The target is a GNAT family acetyltransferase from Gammaproteobacteria.

Target sequence: MTPDFTIREAILKDVPAIAVLGRATYKEHFSDIWHNIDSFLDADFTHDAIESCINSPSSHRYLLALKSDVLIGFAKLNINSELKDMGKLCIELQKIYVKKDNVGNNLGSVLLHKVMELALALGSKYVWLDVLKNNVQAQRFYQRHQFSIVDEIPYKTDKYELGMFVMVKMLEK

Starting nanobody, numbered sequentially along the chain: QVQLQESGGGLVQAGGSLRLSCAASGSISDDNTMTWYRQAPGKQREWVATMNSEGDTMYASSVEGRFTLSRDNAKNTVYLQMNSLKPEDTAVYYCNLQQDDGEYWGQGTQVTVSS

Predicted structure:
């Protein structure tokens, strides 16, 4: 019943582990939609990019899931992220990544629950995210957690012109 | 195990009003989210408005100020009051319920706004 992992906010010593897991997880799930995936990864998953976010906790948060001190998943939040017509109390769930070996053990749901708890503690009324239109499994995951599709935006890689759904959850107390 | 039935659609002149109802029956969880979507011919489905179980609402910018959600918990029914209707509001309106066991859709109700 009690999970074998812990959830905590990131600190600077965690930067290398976040970079490694983020790059590996993105390649596992999205390599098919890029010709040159490294060009994307070199923008978002550098040590400097992650360190900058951790040093700016009023704007960004990383929540980590660890099993025996090994990083097995994380979520990245953007604080006061603007969603059209929602105002300053919006929090964006920008990334939620789970190491492949741990997908079937409810880790994604536990991380998402902790995201909601942090968002409430920060005074937010909304959490929003975008998700690829062809990622039906992720869409089902968010829908089970009471996210609603509210918009559709273009997204393109160096290989495909795709679309994304924007999904929103109104937080409850 | 949940059924949704929309009603209240019809033909109305621009500037007019309609009230849509979405009645839910079956195993309704206390923690649910009710959403209205609409789809015009040849267009993608568009989000209109959402209400959570605590009665909080959010609206698409295209309808904010003109449309109002309300709920009658005794009847398990959500209402969409549509005022100041425009021809671009013409669409089939669908209600959607999301709860812990899944997602449910109604069959839709047609709203036609003539100029």
């Amino acid at each position: 019943m009690t999970p074998d992992f812990t959830i905590r906010e990131a600190i600077l010593k965690d930067v290398p582990a976040i970079a490694v897991l983020g790059r590996a997880t993105y390649k596992e799930h999205f390599s098919d939609i890029w010709h040159n995936i490294d060009s994307f990864l070199d923008a978002d998953f550098t040590h400097d990019a992650i360190e900058s976010c951790i040093n700016s906790p009023s704007s960004h948060r990383y929540l980590l899931a660890l099993k025996s001190d090994v990083l097995i998943g994380f979520a990245k939040l953007n604080i006061n992220s603007e969603l059209k017509d929602m105002g300053k109390l919006c929090i964006e769930l920008q990334k939620i990544y789970v190491k492949k070996d741990n997908v079937g053990n409810n880790l994604g749901s536990v991380l998402l629950h902790k995201v909601m708890e942090l968002a409430l503690a920060l005074g937010s009324k909304y959490v929003w995210l975008d998700v690829l239109k062809n990622n039906v499994q992720a869409q089902r995951f968010y829908q089970r957690h009471q996210f609603s599709i509210v918009d559709e935006i273009p997204y393109k890689t160096d290989k495909y012109e795709l679309g994304m759904f924007v999904m929103v959850k109104m937080l409850e107390k | 195990q949940v059924q949704l039935q929309e009603s209240g659609g019809g033909l109305v002149q621009a500037g007019g009003s309609l009230r849509l109802s979405c009645a839910a029956s079956g195993s309704i969880s206390d923690d649910n989210t009710m959403t209205w979507y609409r789809q015009a011919p040849g267009k993608q489905r568009e989000w209109v408005a959402t209400m959570n179980s605590e009665g909080d609402t959010m609206y698409a910018s295209s309808v904010e100020g003109r449309f109002t959600l309300s709920r009658d918990n005794a009847k398990n029914t959500v209402y969409l009051q549509m005022n100041s209707l425009k021809p671009e509001d013409t669409a089939v309106y669908y209600c959607n319920l999301q709860q812990d066991d899944g997602e449910y859709w109604g069959q839709g109700t047609q709203v036609t706004v003539s100029s």

All structures and binding effects here are model predictions, so experiments might show something different.

In our computational screen, a candidate with isoleucine, leucine and arginine in place of the binder's Asn52, Ser53 and Glu54 is predicted to bind far more weakly than the starting design. In this stretch of CDR2, Asn52 rests against target Met170, Ser53 hydrogen-bonds to target Glu172, and Glu54 lies near that same negative charge. The variant finds no reliable placement. Leucine cannot keep the serine's bond, but no mutation can be singled out.

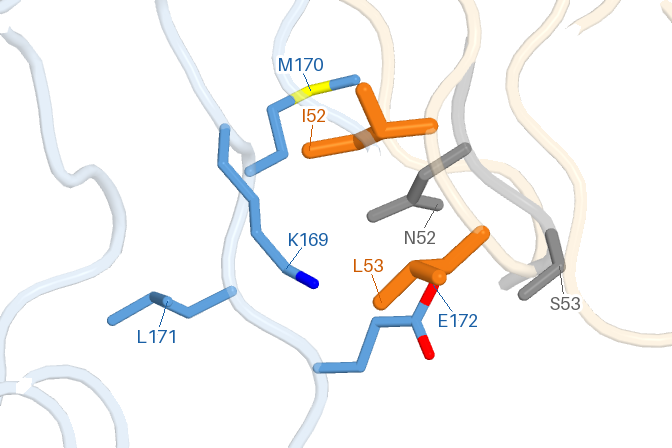
Isoleucine at 52 and leucine at 53, laid onto the earlier pose near target Met170 and Glu172, with old side chains gray, new ones orange and target residues blue. These views use one predicted model apiece and draw its polar contacts as dashes; only those that persist from model to model count as bonds in the text.

When it comes to asparagine in place of both Asp31 and Thr33, with tryptophan in place of Asn52, predicted binding gets much worse. In CDR1, Asp31 sits near the like charge of target Glu172, and Thr33 hydrogen-bonds to target Gln146. No dependable complex emerges, so any relief of repulsion may be outweighed by a disturbed bond or the bulky tryptophan.

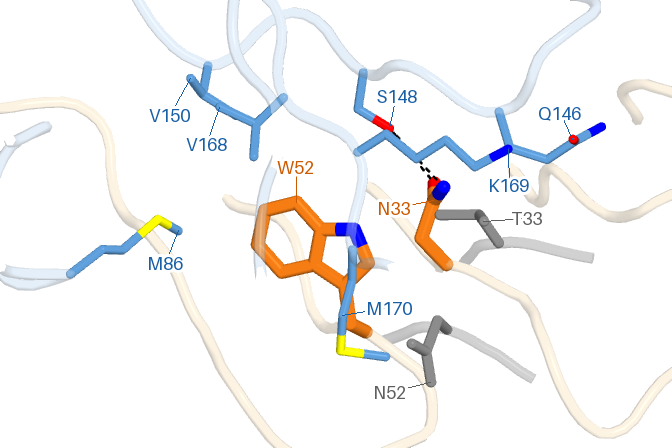
Tryptophan at 52 and asparagine at 33, with target Gln146, Ser148 and Met170.

We evaluate tyrosine in place of both Thr50 and Asp100, with arginine in place of Ser53. This binder is expected to bind far more weakly than the starting design. Thr50 lies against target Met170, Ser53 bonds to target Glu172, and Asp100 in CDR3 only grazes target Gln146. All three replacements are larger and may crowd the interface, though the model cannot place the variant with any certainty.

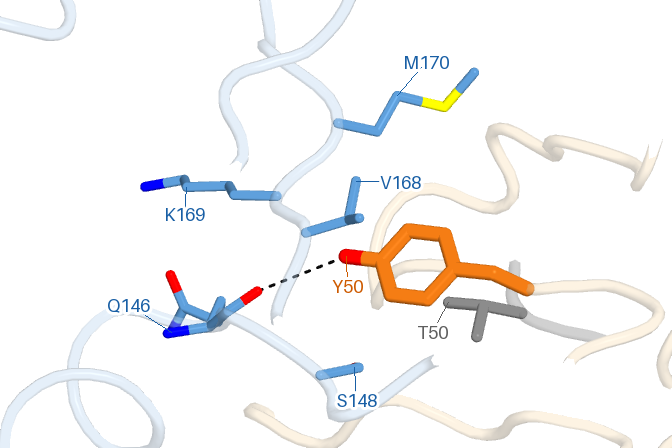
Tyrosine at 50, with target Ser148, Val168 and Met170.

Serine in place of Glu54 is predicted to strengthen binding. The glutamate presses against target Glu172, putting two negative charges together, whereas serine keeps the contact and adds a hydrogen bond. Trading repulsion for a bond probably explains the gain, even though binder Gln98 loses its bond to the backbone of target Phe147. This becomes the best design so far.

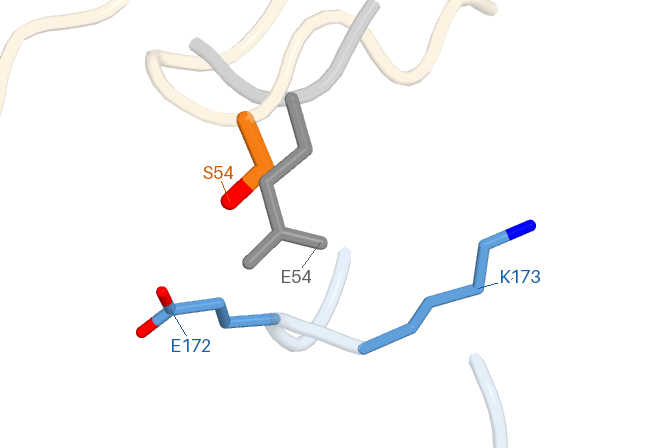
Serine at 54, with target Glu172 and Lys173.

With glutamate in place of Met51 in CDR2, modelled binding gets much worse. The methionine only brushes target Met170, so its contacts do not explain why the variant lacks a trustworthy pose. It may face into the nanobody, where a charge would be costly.

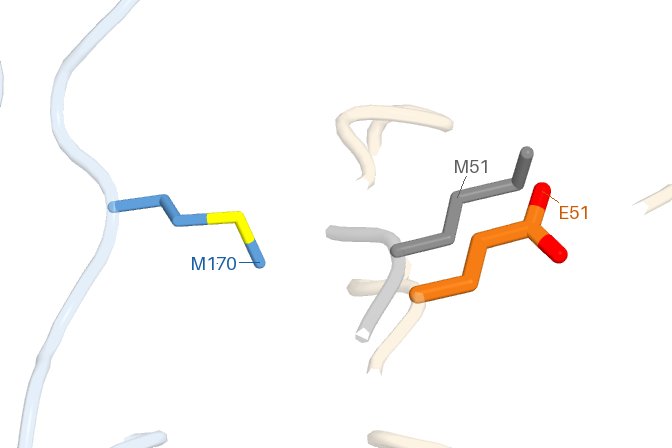
Glutamate at 51, with target Met170.

Next we evaluate arginine in place of Gln98 in CDR3. This candidate is expected to bind far more weakly than the best design so far. Gln98 lies against target Gln143, and the variant cannot be placed reliably. Arginine may be too long, or its positive charge unwelcome near target Arg144.

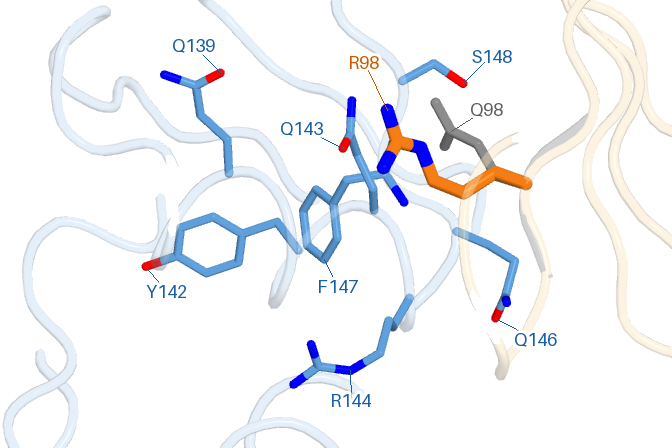
Arginine at 98, laid onto the earlier pose near target Gln143, Arg144 and Phe147.

The screen predicts that isoleucine in place of Thr50 weakens binding. Isoleucine keeps the contact with target Met170 and also reaches target Ser148. The extra contact brings no benefit, perhaps because a larger, nonpolar group fits poorly beside that polar strand residue.

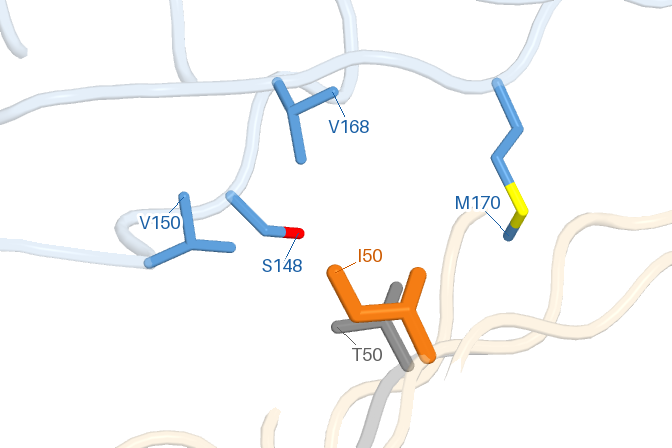
Isoleucine at 50, with target Ser148 and Met170.

As for leucine in place of Asp56 in CDR2, predicted binding gets better. The aspartate hardly reaches target Met170 and Leu171, while leucine settles against target Met170 and Glu172. A nonpolar side chain plausibly suits the methionine and removes a negative charge near the glutamate. Binder Gln98 also regains its bond to the backbone of target Phe147. Leu56 joins Ser54 in the best design so far.

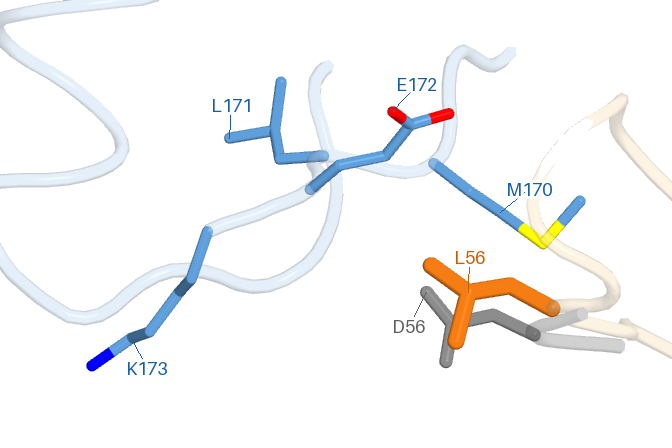
Leucine at 56, with target Met170, Leu171 and Glu172.

We evaluate tryptophan in place of Met51, and this binder is expected to bind far more weakly than the best design so far. A marginal contact with target Met170 gives way to an uncertain pose. Since both charge and bulk fare badly here, methionine may be supporting the shape of CDR2.

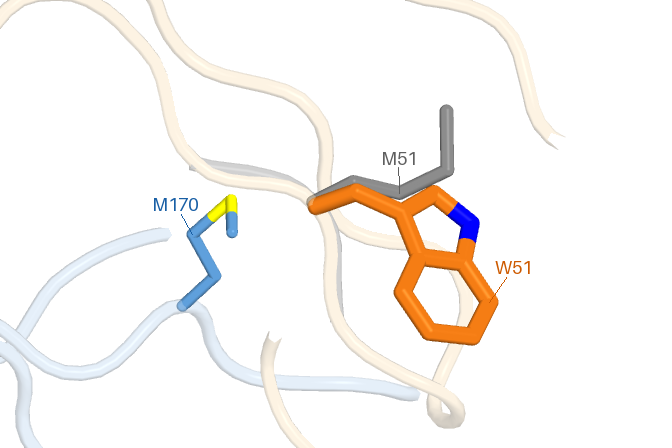
Tryptophan at 51, laid onto the earlier pose near target Met170.

Leucine in place of Met58 in CDR2 is predicted to weaken binding greatly. Methionine nestles among target Met86, Tyr126, Val168 and Met170, whereas leucine loses the tyrosine and meets target Lys88. Nearby contacts shift too: binder Ser53 takes over from Ser54 in bonding to target Glu172, Leu56 leaves that residue, and Asp31 approaches its like charge while gaining a backbone bond to target Gln146. This hydrophobic patch seems to need methionine's reach and flexibility.

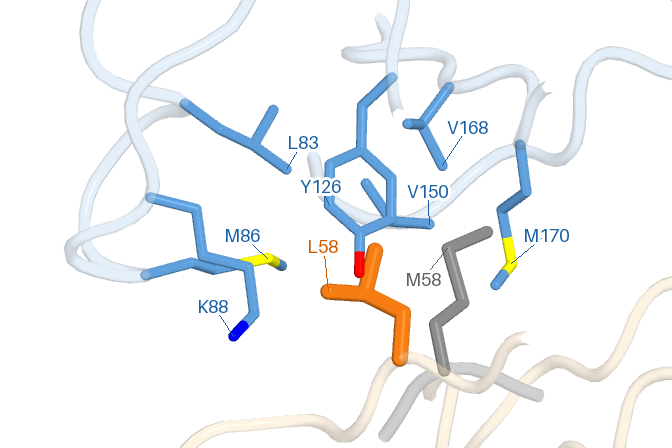
Leucine at 58, with target Met86, Lys88, Tyr126, Val168 and Met170.

When it comes to histidine in place of Asn52, computed binding gets much worse. In the best design so far, the asparagine both touches target Met170 and hydrogen-bonds to target Glu172. Histidine yields no convincing complex, suggesting that its ring cannot fill both roles in the available space.

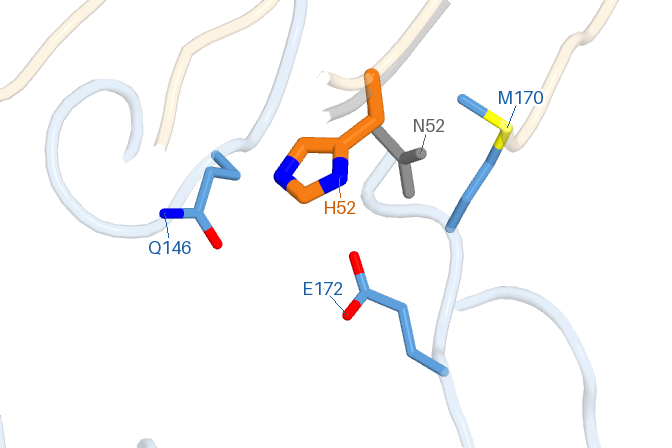
Histidine at 52, laid onto the earlier pose near target Met170 and Glu172.

We evaluate leucine in place of both Gln98 and Gln99, with glutamine in place of Glu103, all in CDR3. This candidate is expected to bind far more weakly than the best design so far. Gln98 touches target Gln143 and bonds to the backbone of target Phe147, Gln99 has no lasting contact, and Glu103 hydrogen-bonds to target Gln143. The variant's position is unresolved, so the loss cannot be assigned to one mutation.

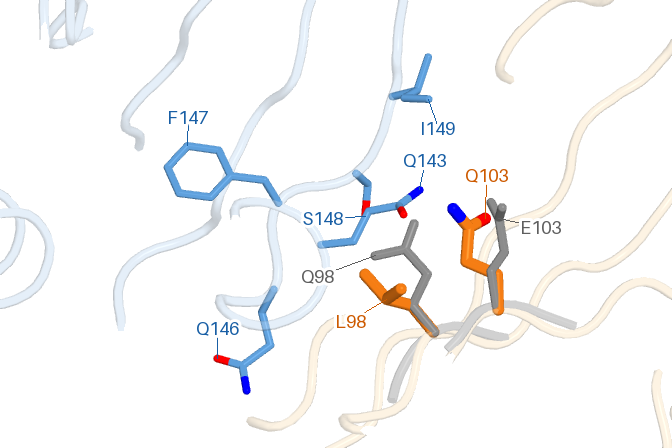
Leucine at 98 and glutamine at 103, laid onto the earlier pose near target Gln143 and Phe147.

In the screen, glutamine in place of Asn52, valine in place of Leu56 and arginine in place of Asp100 are together predicted to weaken binding. Gln52 bonds to the backbone of target Met170 but gives up the bond to target Glu172, while Val56 keeps leucine's partners. Arg100 and binder Ser53 gain backbone bonds to target Arg140 and Gln146, respectively. The lost Glu172 bond may matter more than these gains, though the mutations are not separated.

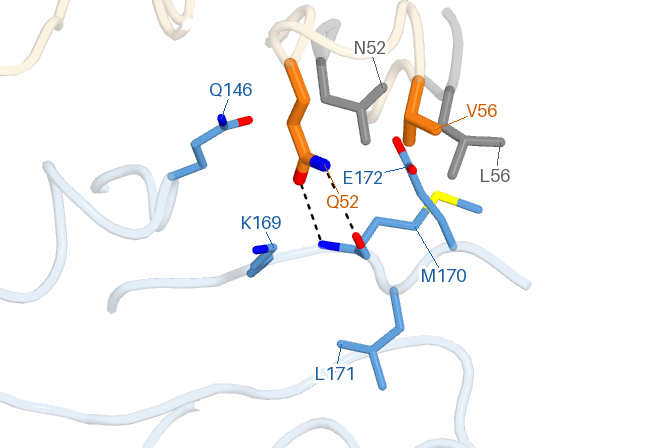
Valine at 56 and glutamine at 52, with target Met170 and Glu172.

With phenylalanine in place of Glu103, predicted binding gets worse. The ring leans on target Gln143 but cannot make the glutamate's hydrogen bond, a likely reason for the drop. Binder Ser54 also loses its bond to target Glu172, and Met58 its contact with target Tyr126.

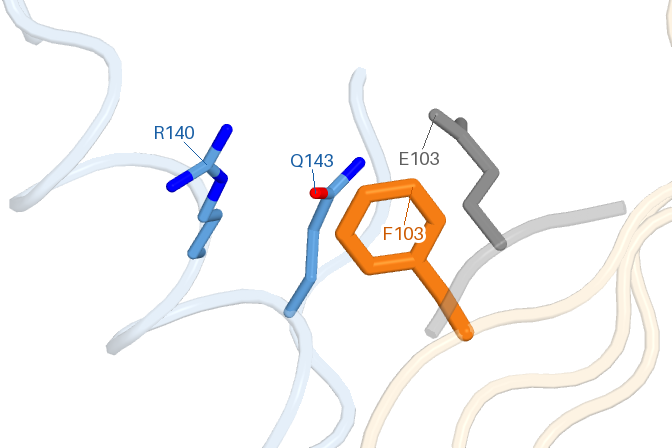
Phenylalanine at 103, with target Arg140 and Gln143.

We evaluate arginine in place of Glu103, and this binder is expected to bind far more weakly than the best design so far. Arginine leaves target Gln143 to lie against target Ile149 and form a salt bridge with target Glu152. Binder Thr33 and Tyr37 gain contacts with target Ser148 and Val150, while Gln98 loses its bond to target Phe147. The binder appears to shift, and even a salt bridge does not seem to repay the lost bonds.

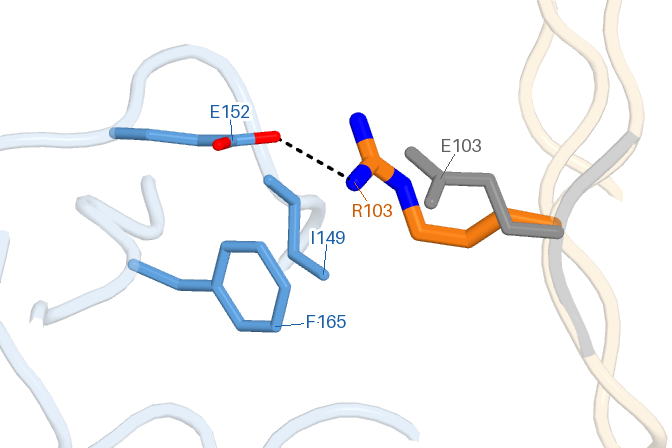
Arginine at 103, with the old binder laid onto the new pose near target Ile149 and Glu152.

Aspartate in place of Leu56, with leucine in place of both Gln98 and Gln99, is predicted to strengthen binding. The restored Asp56 only skims target Met170 and Leu171. Leu98 gives up the backbone bond to target Phe147 but lies against target Gln143 and Gln146, and Leu99 grazes the latter. Binder Asp31 and Thr33 also gain contacts with target Gln146, though Asp31 nears the like charge of target Glu172. Closer packing around Gln146 may explain the gain, without crediting any one mutation. The same leucines fared badly alongside Leu56 and Gln103, so their context matters. All three mutations are kept.

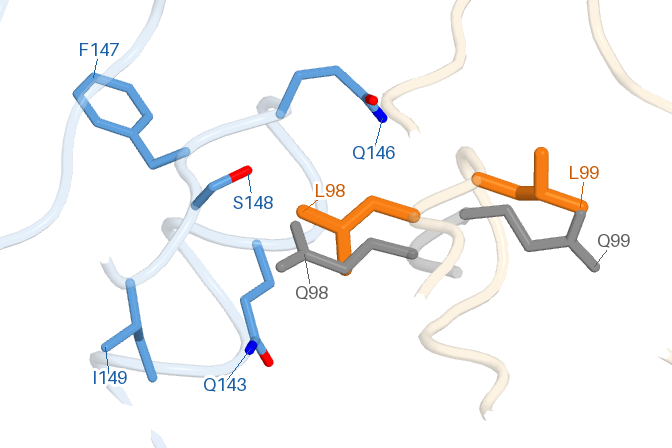
Leucines at 98 and 99, with target Gln143, Gln146 and Phe147.

This candidate is the best overall, with a confidently modelled interface and far stronger predicted binding than the starting design. It differs from the start by Ser54, Leu98 and Leu99.

Final sequence: QVQLQESGGGLVQAGGSLRLSCAASGSISDDNTMTWYRQAPGKQREWVATMNSSGDTMYASSVEGRFTLSRDNAKNTVYLQMNSLKPEDTAVYYCNLLLDDGEYWGQGTQVTVSS

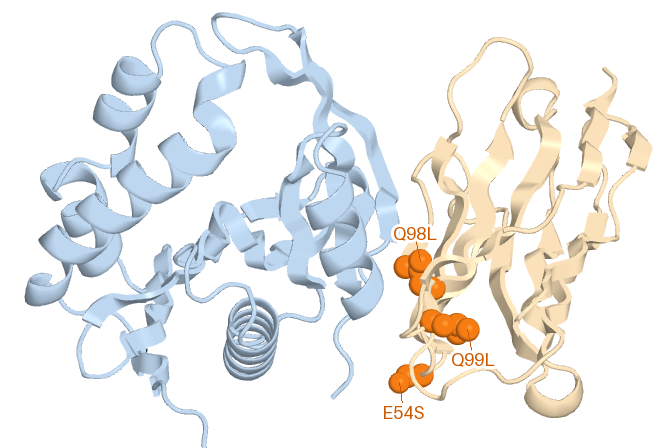
The final complex, with the target pale blue, the binder pale orange and side chains that differ from the start as orange spheres.

The predictions favor a binder that covers the target's hydrophobic strand surface and hydrogen-bonds around its edges. Flexible Met58 covers target Met86, Val168 and Met170, compact Thr50 meets target Met170, and framework Trp47 rests on target Val150. Binder Thr35 bonds to target Ser148, and Tyr37 to the backbone of target Ile149. Near target Glu172, the preference is for small, neutral hydrogen-bond donors: Asn52, Ser53 and Ser54. Around target Gln143 and Gln146, the favored arrangement combines bonds from Glu103 and Thr33 with packing from Leu98. Position 56 can be leucine or aspartate, depending on context.

The predictions argue against an acid at 54, larger side chains at 50 and 52, leucine at 58, arginine at 98, and replacing Met51 or Glu103. Added contacts alone are a poor guide, since several candidates gain them and still lose predicted affinity.